Design review of a nanobody against a bacterial PBP domain-containing protein

One loop leucine of the target, a bacterial PBP domain-containing protein, meets the starting nanobody in two ways: its backbone hydrogen-bonds with CDR3, and it offers that same loop a nonpolar surface to rest on. All structures and binding outcomes here are computed predictions, not measurements.

Target sequence: MPISKRKLPIRLTVILASMVFHWAGVNSAFADDEQEGLVAIVAHLATPVNDLSINQLRQIFLAEQQFWNDKSRITILIRAPTAFERTLVLNQIYRMSEQQFRQYWIGKLFRAEVSGGPKIVFSSEMALELITAIPGSITFMPVSAVNDSVKLVSIDGKLPGDPEYPL

Starting nanobody: QVQLQESGGGLVQAGGSLRLSCAASGSTSSIYTMGWYRQAPGKLRELVAAINSSGSTKYADSVKGRFTISRDNAKNTVYLQMNSLKAEDTAVYYCNALVRRDNRLSSYWGQGTQVTVSS

Modelled complex:
């Protein structure tokens, strides 16, 4: 019975190994490269803002405002759990727990108030790739991961490390 | 380009003190924030303290009241005074400089200095 045993377990093993690898890969992608740090708001170079009030930033991140003033669509990138910058943004910008955040987007989608949830990024490297590829995009990331392919968006004229900067 | 050189690390007993220094050289006129990060074995890197060009400071909760960051703008040097050291402060400490030009930001790092706190 070695051929039938090997053939059947091999197919199930491949499926389980793929699922396990996917879970392990996803969990590894969620690992923070930092435990704590300064967090910047960044945008695609063509995104038509350089400064937002805290209220404007919140409305954009909540998808209550879905277009820039030039009528281009806002694309929001959100870091996946459990990155520290995600927790900081949920607390300081959204003022939501993880459960409240999930329910918020489920509700928005259910009510057809958005055509899709925010795009999820699993690393700072992925965030940089997507932010540079999508005009009108905006996200947050640790300042240590920012480079000159993206632009900073100040909050009420403040930058990371300034007094009264909310992140 | 900015280059950063840390000094002042070493071995110290718990309850003791150390002072770290980080001297910046190169194109230093665009540095708007300098700071210290640390990375302990098996842990992710974390911000310890930062100071901007106006002297405003930010500290990690784990070090507030024990660590003090200061800056000598004439020398482009930042200092981290570390008092009441604990075993959990054992890490490699990295200097960081944030350089801003217009709406762009770049981060520069030193090579790190080891701090070891023995019980």
């Amino acid at each position: 019975m070695p051929i039938s045993k090997r053939k059947l377990p091999i197919r199930l093993t491949v499926i389980l190994a793929s699922m396990v690898f996917h879970w392990a890969g996803v969990n590894s992608a969620f690992a923070d490269d930092e435990q704590e740090g300064l967090v910047a708001i960044v945008a695609h170079l063509a995104t038509p803002v350089n400064d937002l009030s805290i209220n404007q930033l919140r409305q954009i991140f909540l998808a209550e405002q879905q277009f820039w003033n030039d009528k281009s669509r806002i694309t929001i990138l959100i870091r996946a759990p459990t990155a520290f910058e995600r927790t900081l943004v949920l607390n300081q910008i959204y003022r939501m727990s993880e459960q409240q955040f999930r329910q918020y987007w489920i509700g928005k989608l259910f009510r057809a108030e958005v055509s899709g949830g925010p795009k999820i990024v699993f690393s700072s490297e992925m965030a940089l790739e997507l932010i540079t590829a999508i005009p009108g995009s905006i996200t947050f990331m640790p300042v240590s991961a920012v480079n000159d392919s993206v632009k900073l968006v100040s909050i009420d004229g403040k930058l990371p490390g300034d007094p009264e900067y909310p992140l | 380009q900015v280059q950063l050189q840390e000094s002042g690390g070493g071995l110290v007993q718990a309850g003791g003190s150390l002072r770290l220094s980080c001297a910046a050289s190169g194109s230093t006129s665009s540095i708007y924030t300098m700071g210290w990060y640390r990375q302990a074995p098996g842990k992710l890197r974390e911000l310890v303290a930062a100071i901007n060009s106006s002297g405003s400071t930010k500290y990690a909760d784990s070090v507030k009241g024990r660590f003090t960051i200061s800056r000598d703008n004439a020398k482009n040097t930042v200092y981290l005074q570390m008092n009441s050291l604990k075993a959990e402060d054992t890490a490699v400490y990295y200097c960081n400089a944030l350089v801003r030009r217009d709406n762009r930001l770049s981060s520069y790092w030193g090579q790190g200095t080891q701090v070891t706190v023995s019980s």

With each chain numbered sequentially, that leucine is target L152. The binder's CDR3 also reaches target N50, V143, S144 and D148. CDR1 and CDR2 face the target loop from L159 to P163, while framework residues L44 to L47 run alongside target D33 to L38.

Variant 1. Following L98V/N103Q/L105M, predicted binding is enhanced. In CDR3, V98 retains the contact with target V143. Q103 keeps the backbone pairing with target L152 but rests against target N50 instead of hydrogen-bonding to it, and M105 stays on target L152 while leaving V143. These contacts do not explain the gain, and no single change can be credited. This variant becomes the incumbent, the best design so far and the base for further changes.

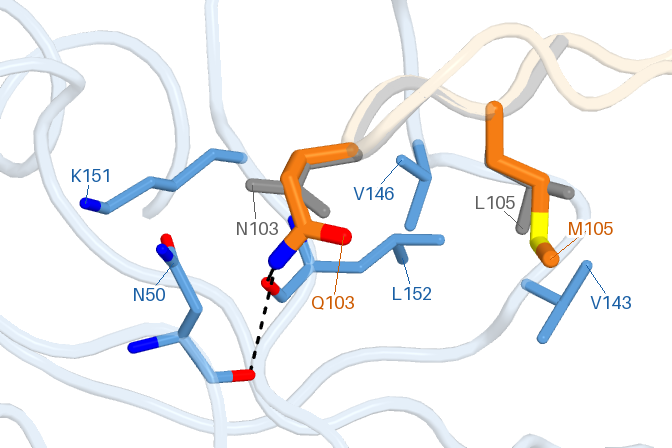
L105M and N103Q, with old side chains gray and new ones orange, beside target N50, V143 and L152 in blue. Here and below, any dashes link polar atoms that lie close in one sampled model; the description keeps to bonds found in a majority of the models.

Variant 2. In terms of predicted binding, T33L is an improvement over the incumbent. This CDR1 threonine grazes target L38 and P160, and leucine extends the light contact to G161. Binder Y32 and K58 gain hydrogen bonds to the target backbone at P160 and L167, respectively. Leucine plausibly suits this largely nonpolar patch better, and it is carried forward.

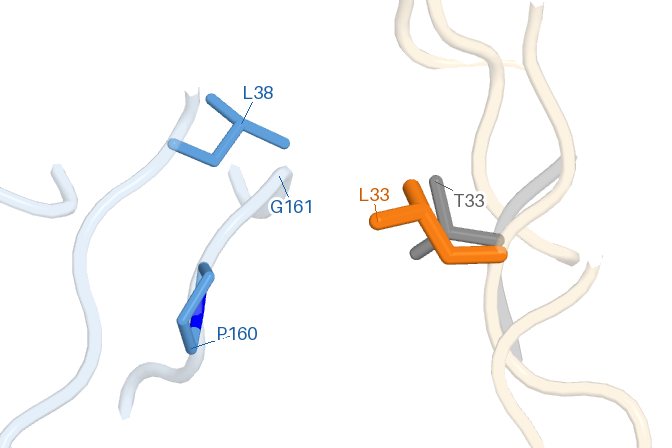
T33L beside target L38, P160 and G161.

Variant 3. My read on M105P is a probable gain in predicted affinity. Methionine at this CDR3 position lies against target L152, whereas proline nestles among V146, N147, V150, K151 and L152 of the target. Both make a backbone hydrogen bond with target D148. Binder S107 also gains a bond to the backbone of target S144, although Y32 and K58 each lose a hydrogen bond. The nonpolar ring's broader contact may explain the gain, and P105 joins the incumbent.

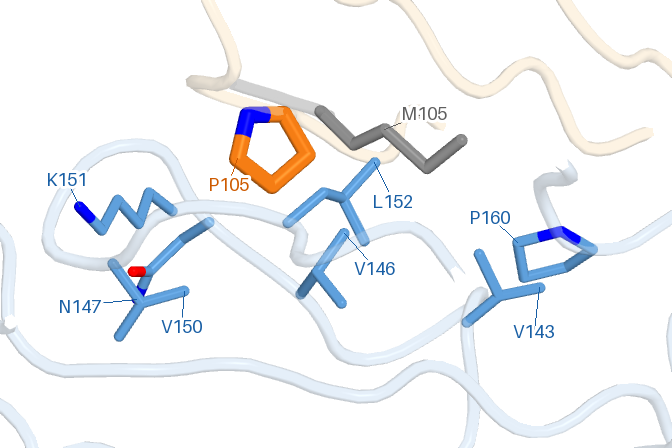
M105P among target V146, N147, V150, K151 and L152.

Variant 4. When S56M/Q103M/P105E goes into the binder, predicted affinity falls sharply. The replaced residues contact target P163, N50 and the V146 to L152 loop, but the variant cannot be placed reliably. A charge in proline's snug site may be costly, though the three changes cannot be separated.

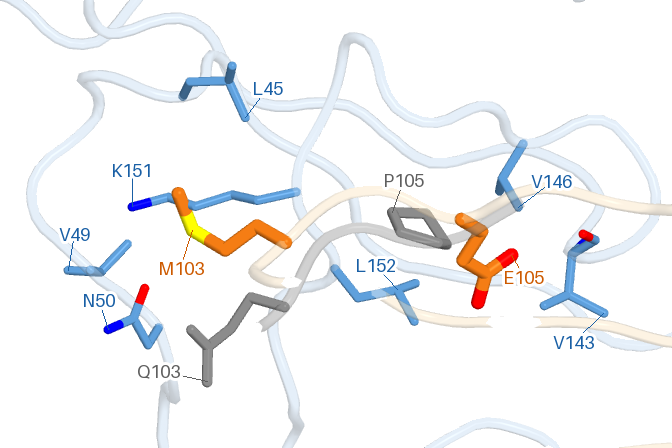
P105E and Q103M laid onto the earlier design's pose, near target N50, V146, K151 and L152.

Variant 5. L33T is expected to make a much looser binder than the incumbent. Leucine's light contacts with target L38, V143, P160 and G161 give way to no consistent contact at all. This reversal supports variant 2 and suggests that even glancing nonpolar contact can matter.

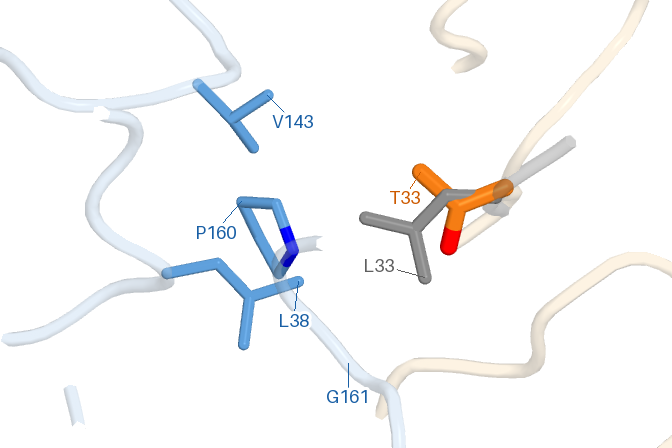
L33T beside target L38, V143, P160 and G161.

Variant 6. Following L33S/Q103N/S107A, modelled binding is greatly reduced. The nanobody adopts a different pose, in which S33 hydrogen-bonds to the backbone of target G161. N103 loses the backbone pairing with target L152, and A107, lacking a hydroxyl, loses the bond to target S144. CDR3 appears less well anchored, but no one change can be blamed.

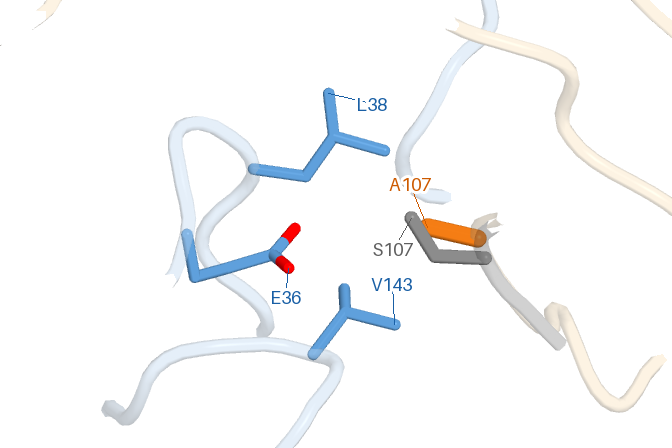
S107A near target E36, L38 and V143, with the old binder laid onto the new pose.

Variant 7. In terms of predicted binding, L33N is a step backward. Asparagine still brushes target L38, P160 and G161 but misses V143, and binder N52 and K58 lose their contacts with target G161. An amide of roughly leucine's size seems a poorer match for this patch.

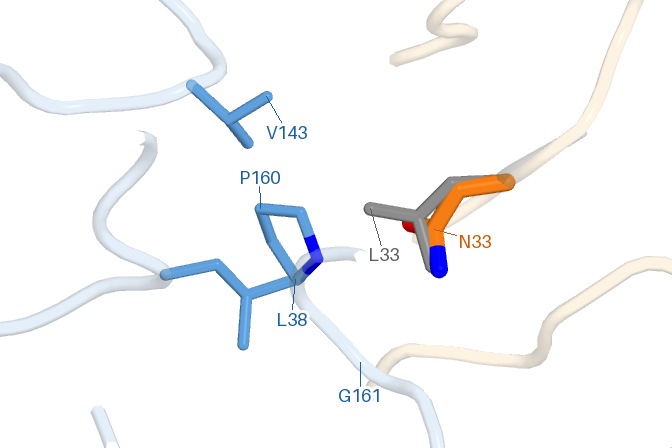
L33N beside target L38, V143, P160 and G161.

Variant 8. I read Y32S/S106T/S107D as a large loss in predicted affinity. In the incumbent, Y32 rests on target L159, S106 skims target V146 to D148, and S107 bonds to target S144. The variant has no dependable pose, so the loss of an aromatic ring and the added charge are only possible causes.

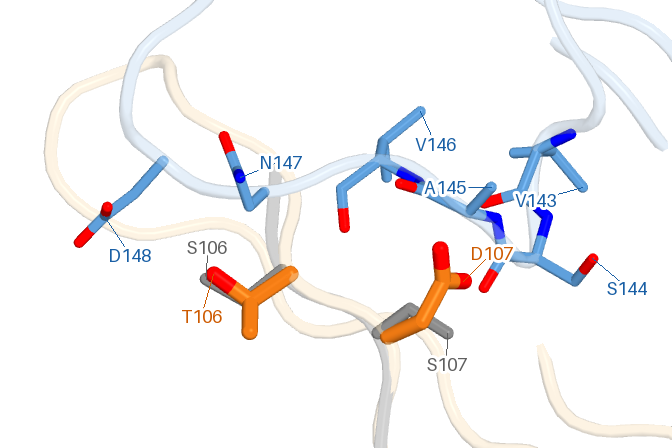
S107D and S106T laid onto the earlier design's pose, along target V143 to D148.

Variant 9. With Y32K/N96D/S107L in the binder, computed affinity drops steeply. K32 loses tyrosine's contact with target L159, and D96 loses a faint CDR3 contact with target S144. L107 exchanges the S144 hydrogen bond for light contact with target V143 and L152. The pose shifts, and framework L44 leaves target D33 and E34, so the disruption extends beyond the changed positions.

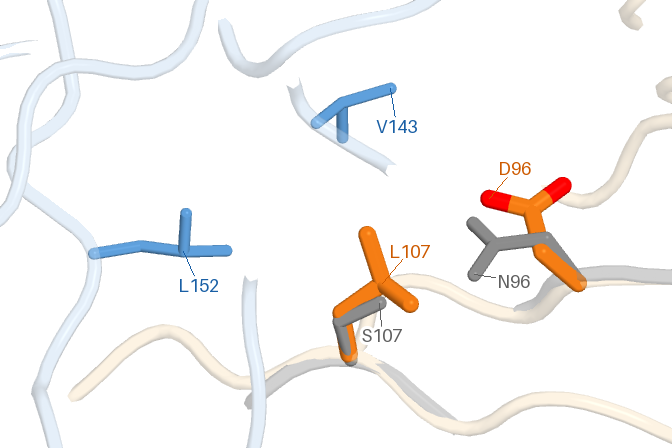
S107L and N96D near target V143 and L152, with the old binder laid onto the new pose.

Variant 10. R100L is predicted to make the binder neither tighter nor looser. This CDR3 arginine spans target L152 and L159, while leucine reaches only L152. The positive charge appears dispensable against these nonpolar residues, but the incumbent keeps R100.

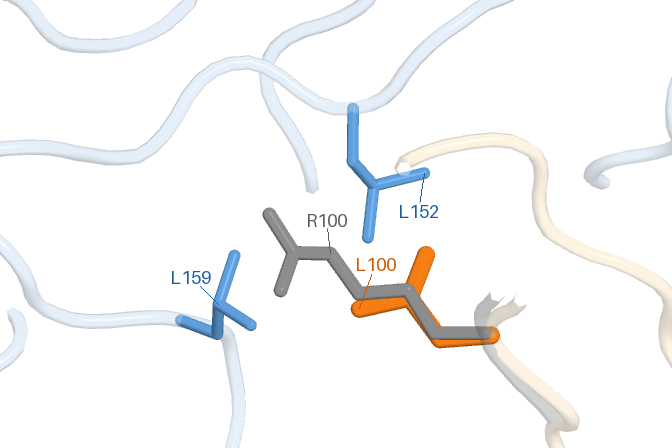
R100L beside target L152 and L159.

Variant 11. Following R100F, predicted binding is essentially unaltered. Phenylalanine covers target L152 and L159, as arginine does. Arginine's aliphatic stem, leucine and an aromatic ring may all supply enough hydrocarbon here. The incumbent stands.

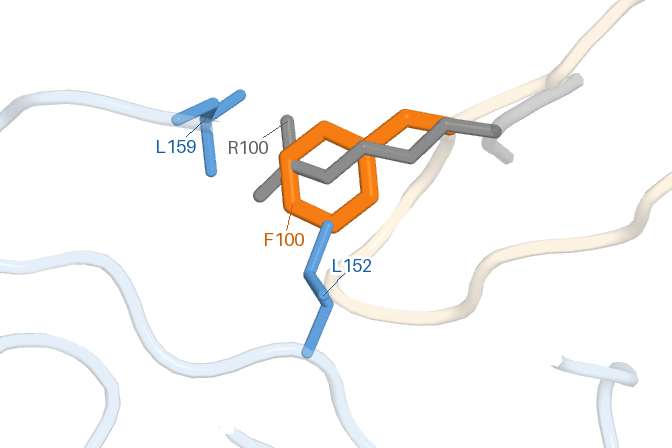
R100F beside target L152 and L159.

Variant 12. For modelled binding, L33W is a large step backward. Tryptophan presses on target L38 and G161, which leucine only grazes, and binder L44 loses its backbone hydrogen bond to target Q35. The ring may be too bulky. Together with the threonine and asparagine results, this suggests a preference for a medium-sized nonpolar side chain.

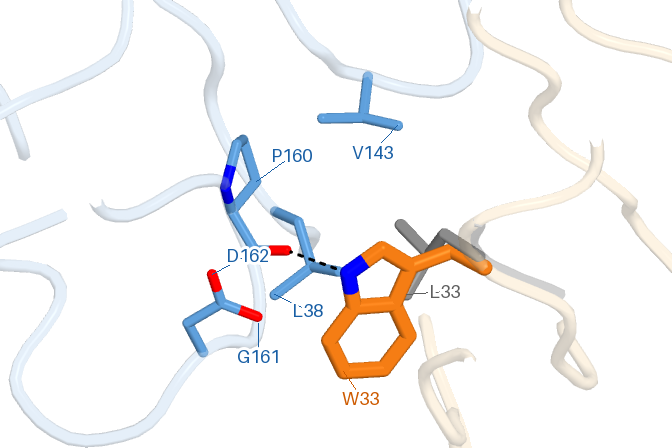
L33W beside target L38, V143, P160, G161 and D162.

Variant 13. My read on S106M is probably no real difference in computed affinity. Serine skims target V146 to D148, whereas methionine settles against N147. The added contact brings no net benefit, and the bond from binder L44 to target Q35 is lost. S106 stays.

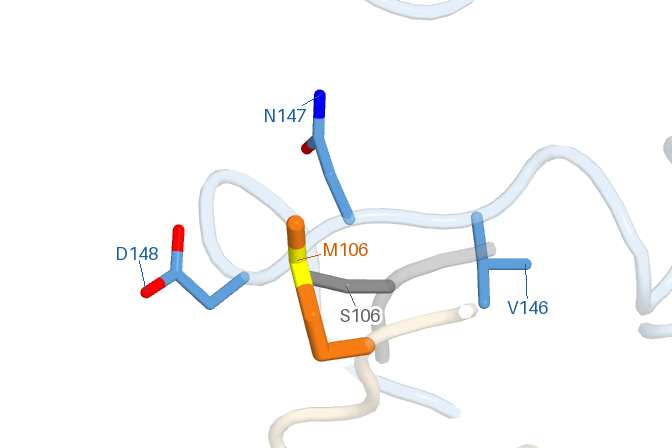
S106M beside target V146, N147 and D148.

Variant 14. When N52Y/S56L/P105A goes into the binder, predicted affinity falls substantially. In CDR2, Y52 keeps the hydrogen bond to target G161 but loses the one to D162, and L56 moves from target P163 to G161. A105 retains only target L152 and the D148 backbone bond. The CDR2 rearrangement, the sparser CDR3 packing or both could be responsible.

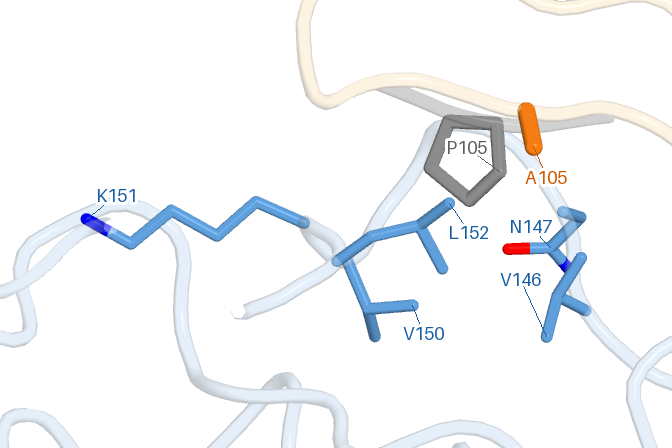
P105A among target V146, N147, V150, K151 and L152.

Variant 15. P105F is expected to leave the binder about as tight as the incumbent. Phenylalanine keeps target L152 and the D148 backbone bond, trading proline's other contacts for target L159. A nonpolar ring that reaches beyond L152 may therefore matter more than proline's rigidity. P105 is retained.

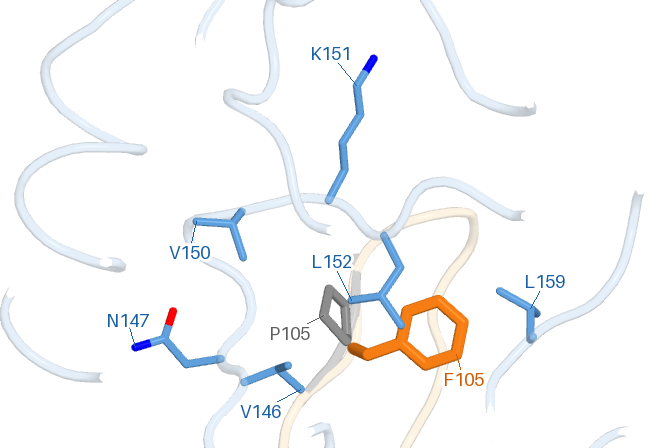
P105F with target V146, N147, V150, K151, L152 and L159.

Variant 16. Following K58L/Q103R/P105V, predicted binding is much reduced. In CDR2, L58 adds target L38 to the G161 contact. R103 gains hydrogen bonds to target N50 and S154, while V105 packs against only target V146 and L152. The pose shifts, and framework Y37 and L44 lose contacts, which the new bonds apparently do not offset.

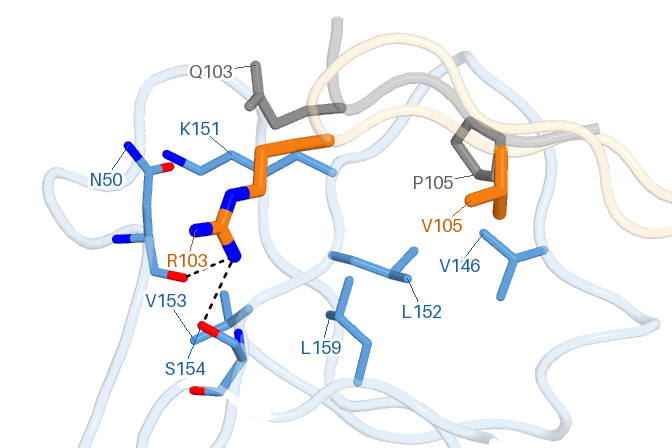
P105V and Q103R near target N50, V146, L152 and S154, with the old binder laid onto the new pose.

Variant 17. In terms of predicted binding, L33I/S56D/P105R is a major step backward. No reliable pose emerges. Charges replace residues that lie against target P163 and the V146 to L152 loop, which may be unfavorable, and isoleucine's own effect remains unknown.

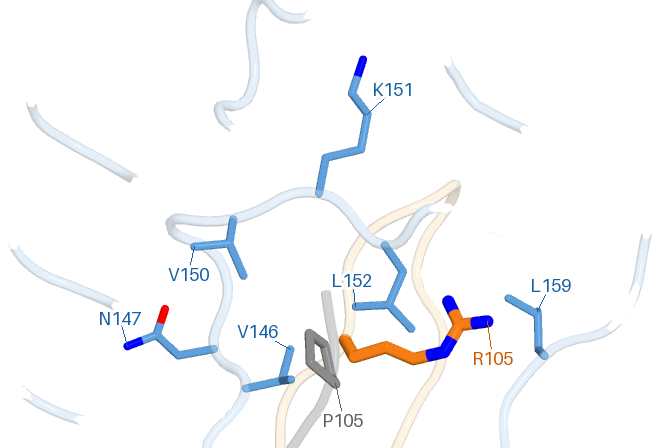
P105R with target V146, N147, V150, K151, L152 and L159.

The best design overall is variant 3. It carries T33L/L98V/N103Q/L105P relative to the starting nanobody and is predicted to bind far better.

Final sequence: QVQLQESGGGLVQAGGSLRLSCAASGSTSSIYLMGWYRQAPGKLRELVAAINSSGSTKYADSVKGRFTISRDNAKNTVYLQMNSLKAEDTAVYYCNAVVRRDQRPSSYWGQGTQVTVSS

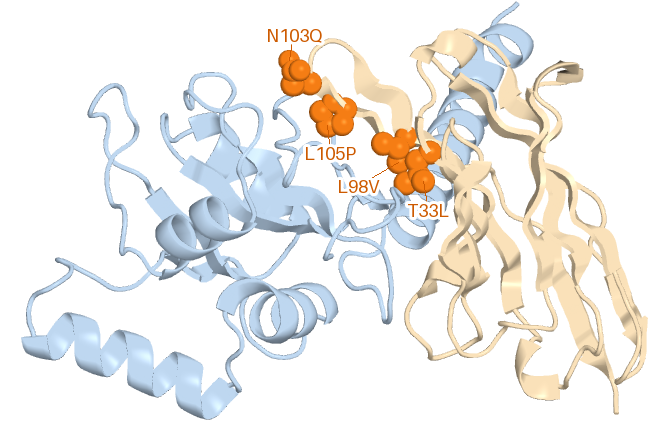
The final complex, with the target pale blue, the binder pale orange and side chains that differ from the start as orange spheres.

The predictions favor leucine at binder position 33, facing target L38, P160 and G161, and a nonpolar ring, proline or phenylalanine, at position 105 against target L152. Position 100 accepts arginine, leucine or phenylalanine, and position 106 accepts serine or methionine. The modelled interface also rests on backbone pairing, from binder R45 and L47 to target Q35 and E36, and from binder Q103 and P105 to target L152 and D148.

The predictions argue against polar or very bulky residues at binder position 33. More tentatively, since the evidence comes from combined changes, they favor keeping the binder's aromatic Y32, small S56 and hydrogen-bonding N52 and S107, and avoiding charge at position 105. Every variant that moves or loses the pose is predicted to bind much worse, even when it adds hydrogen bonds.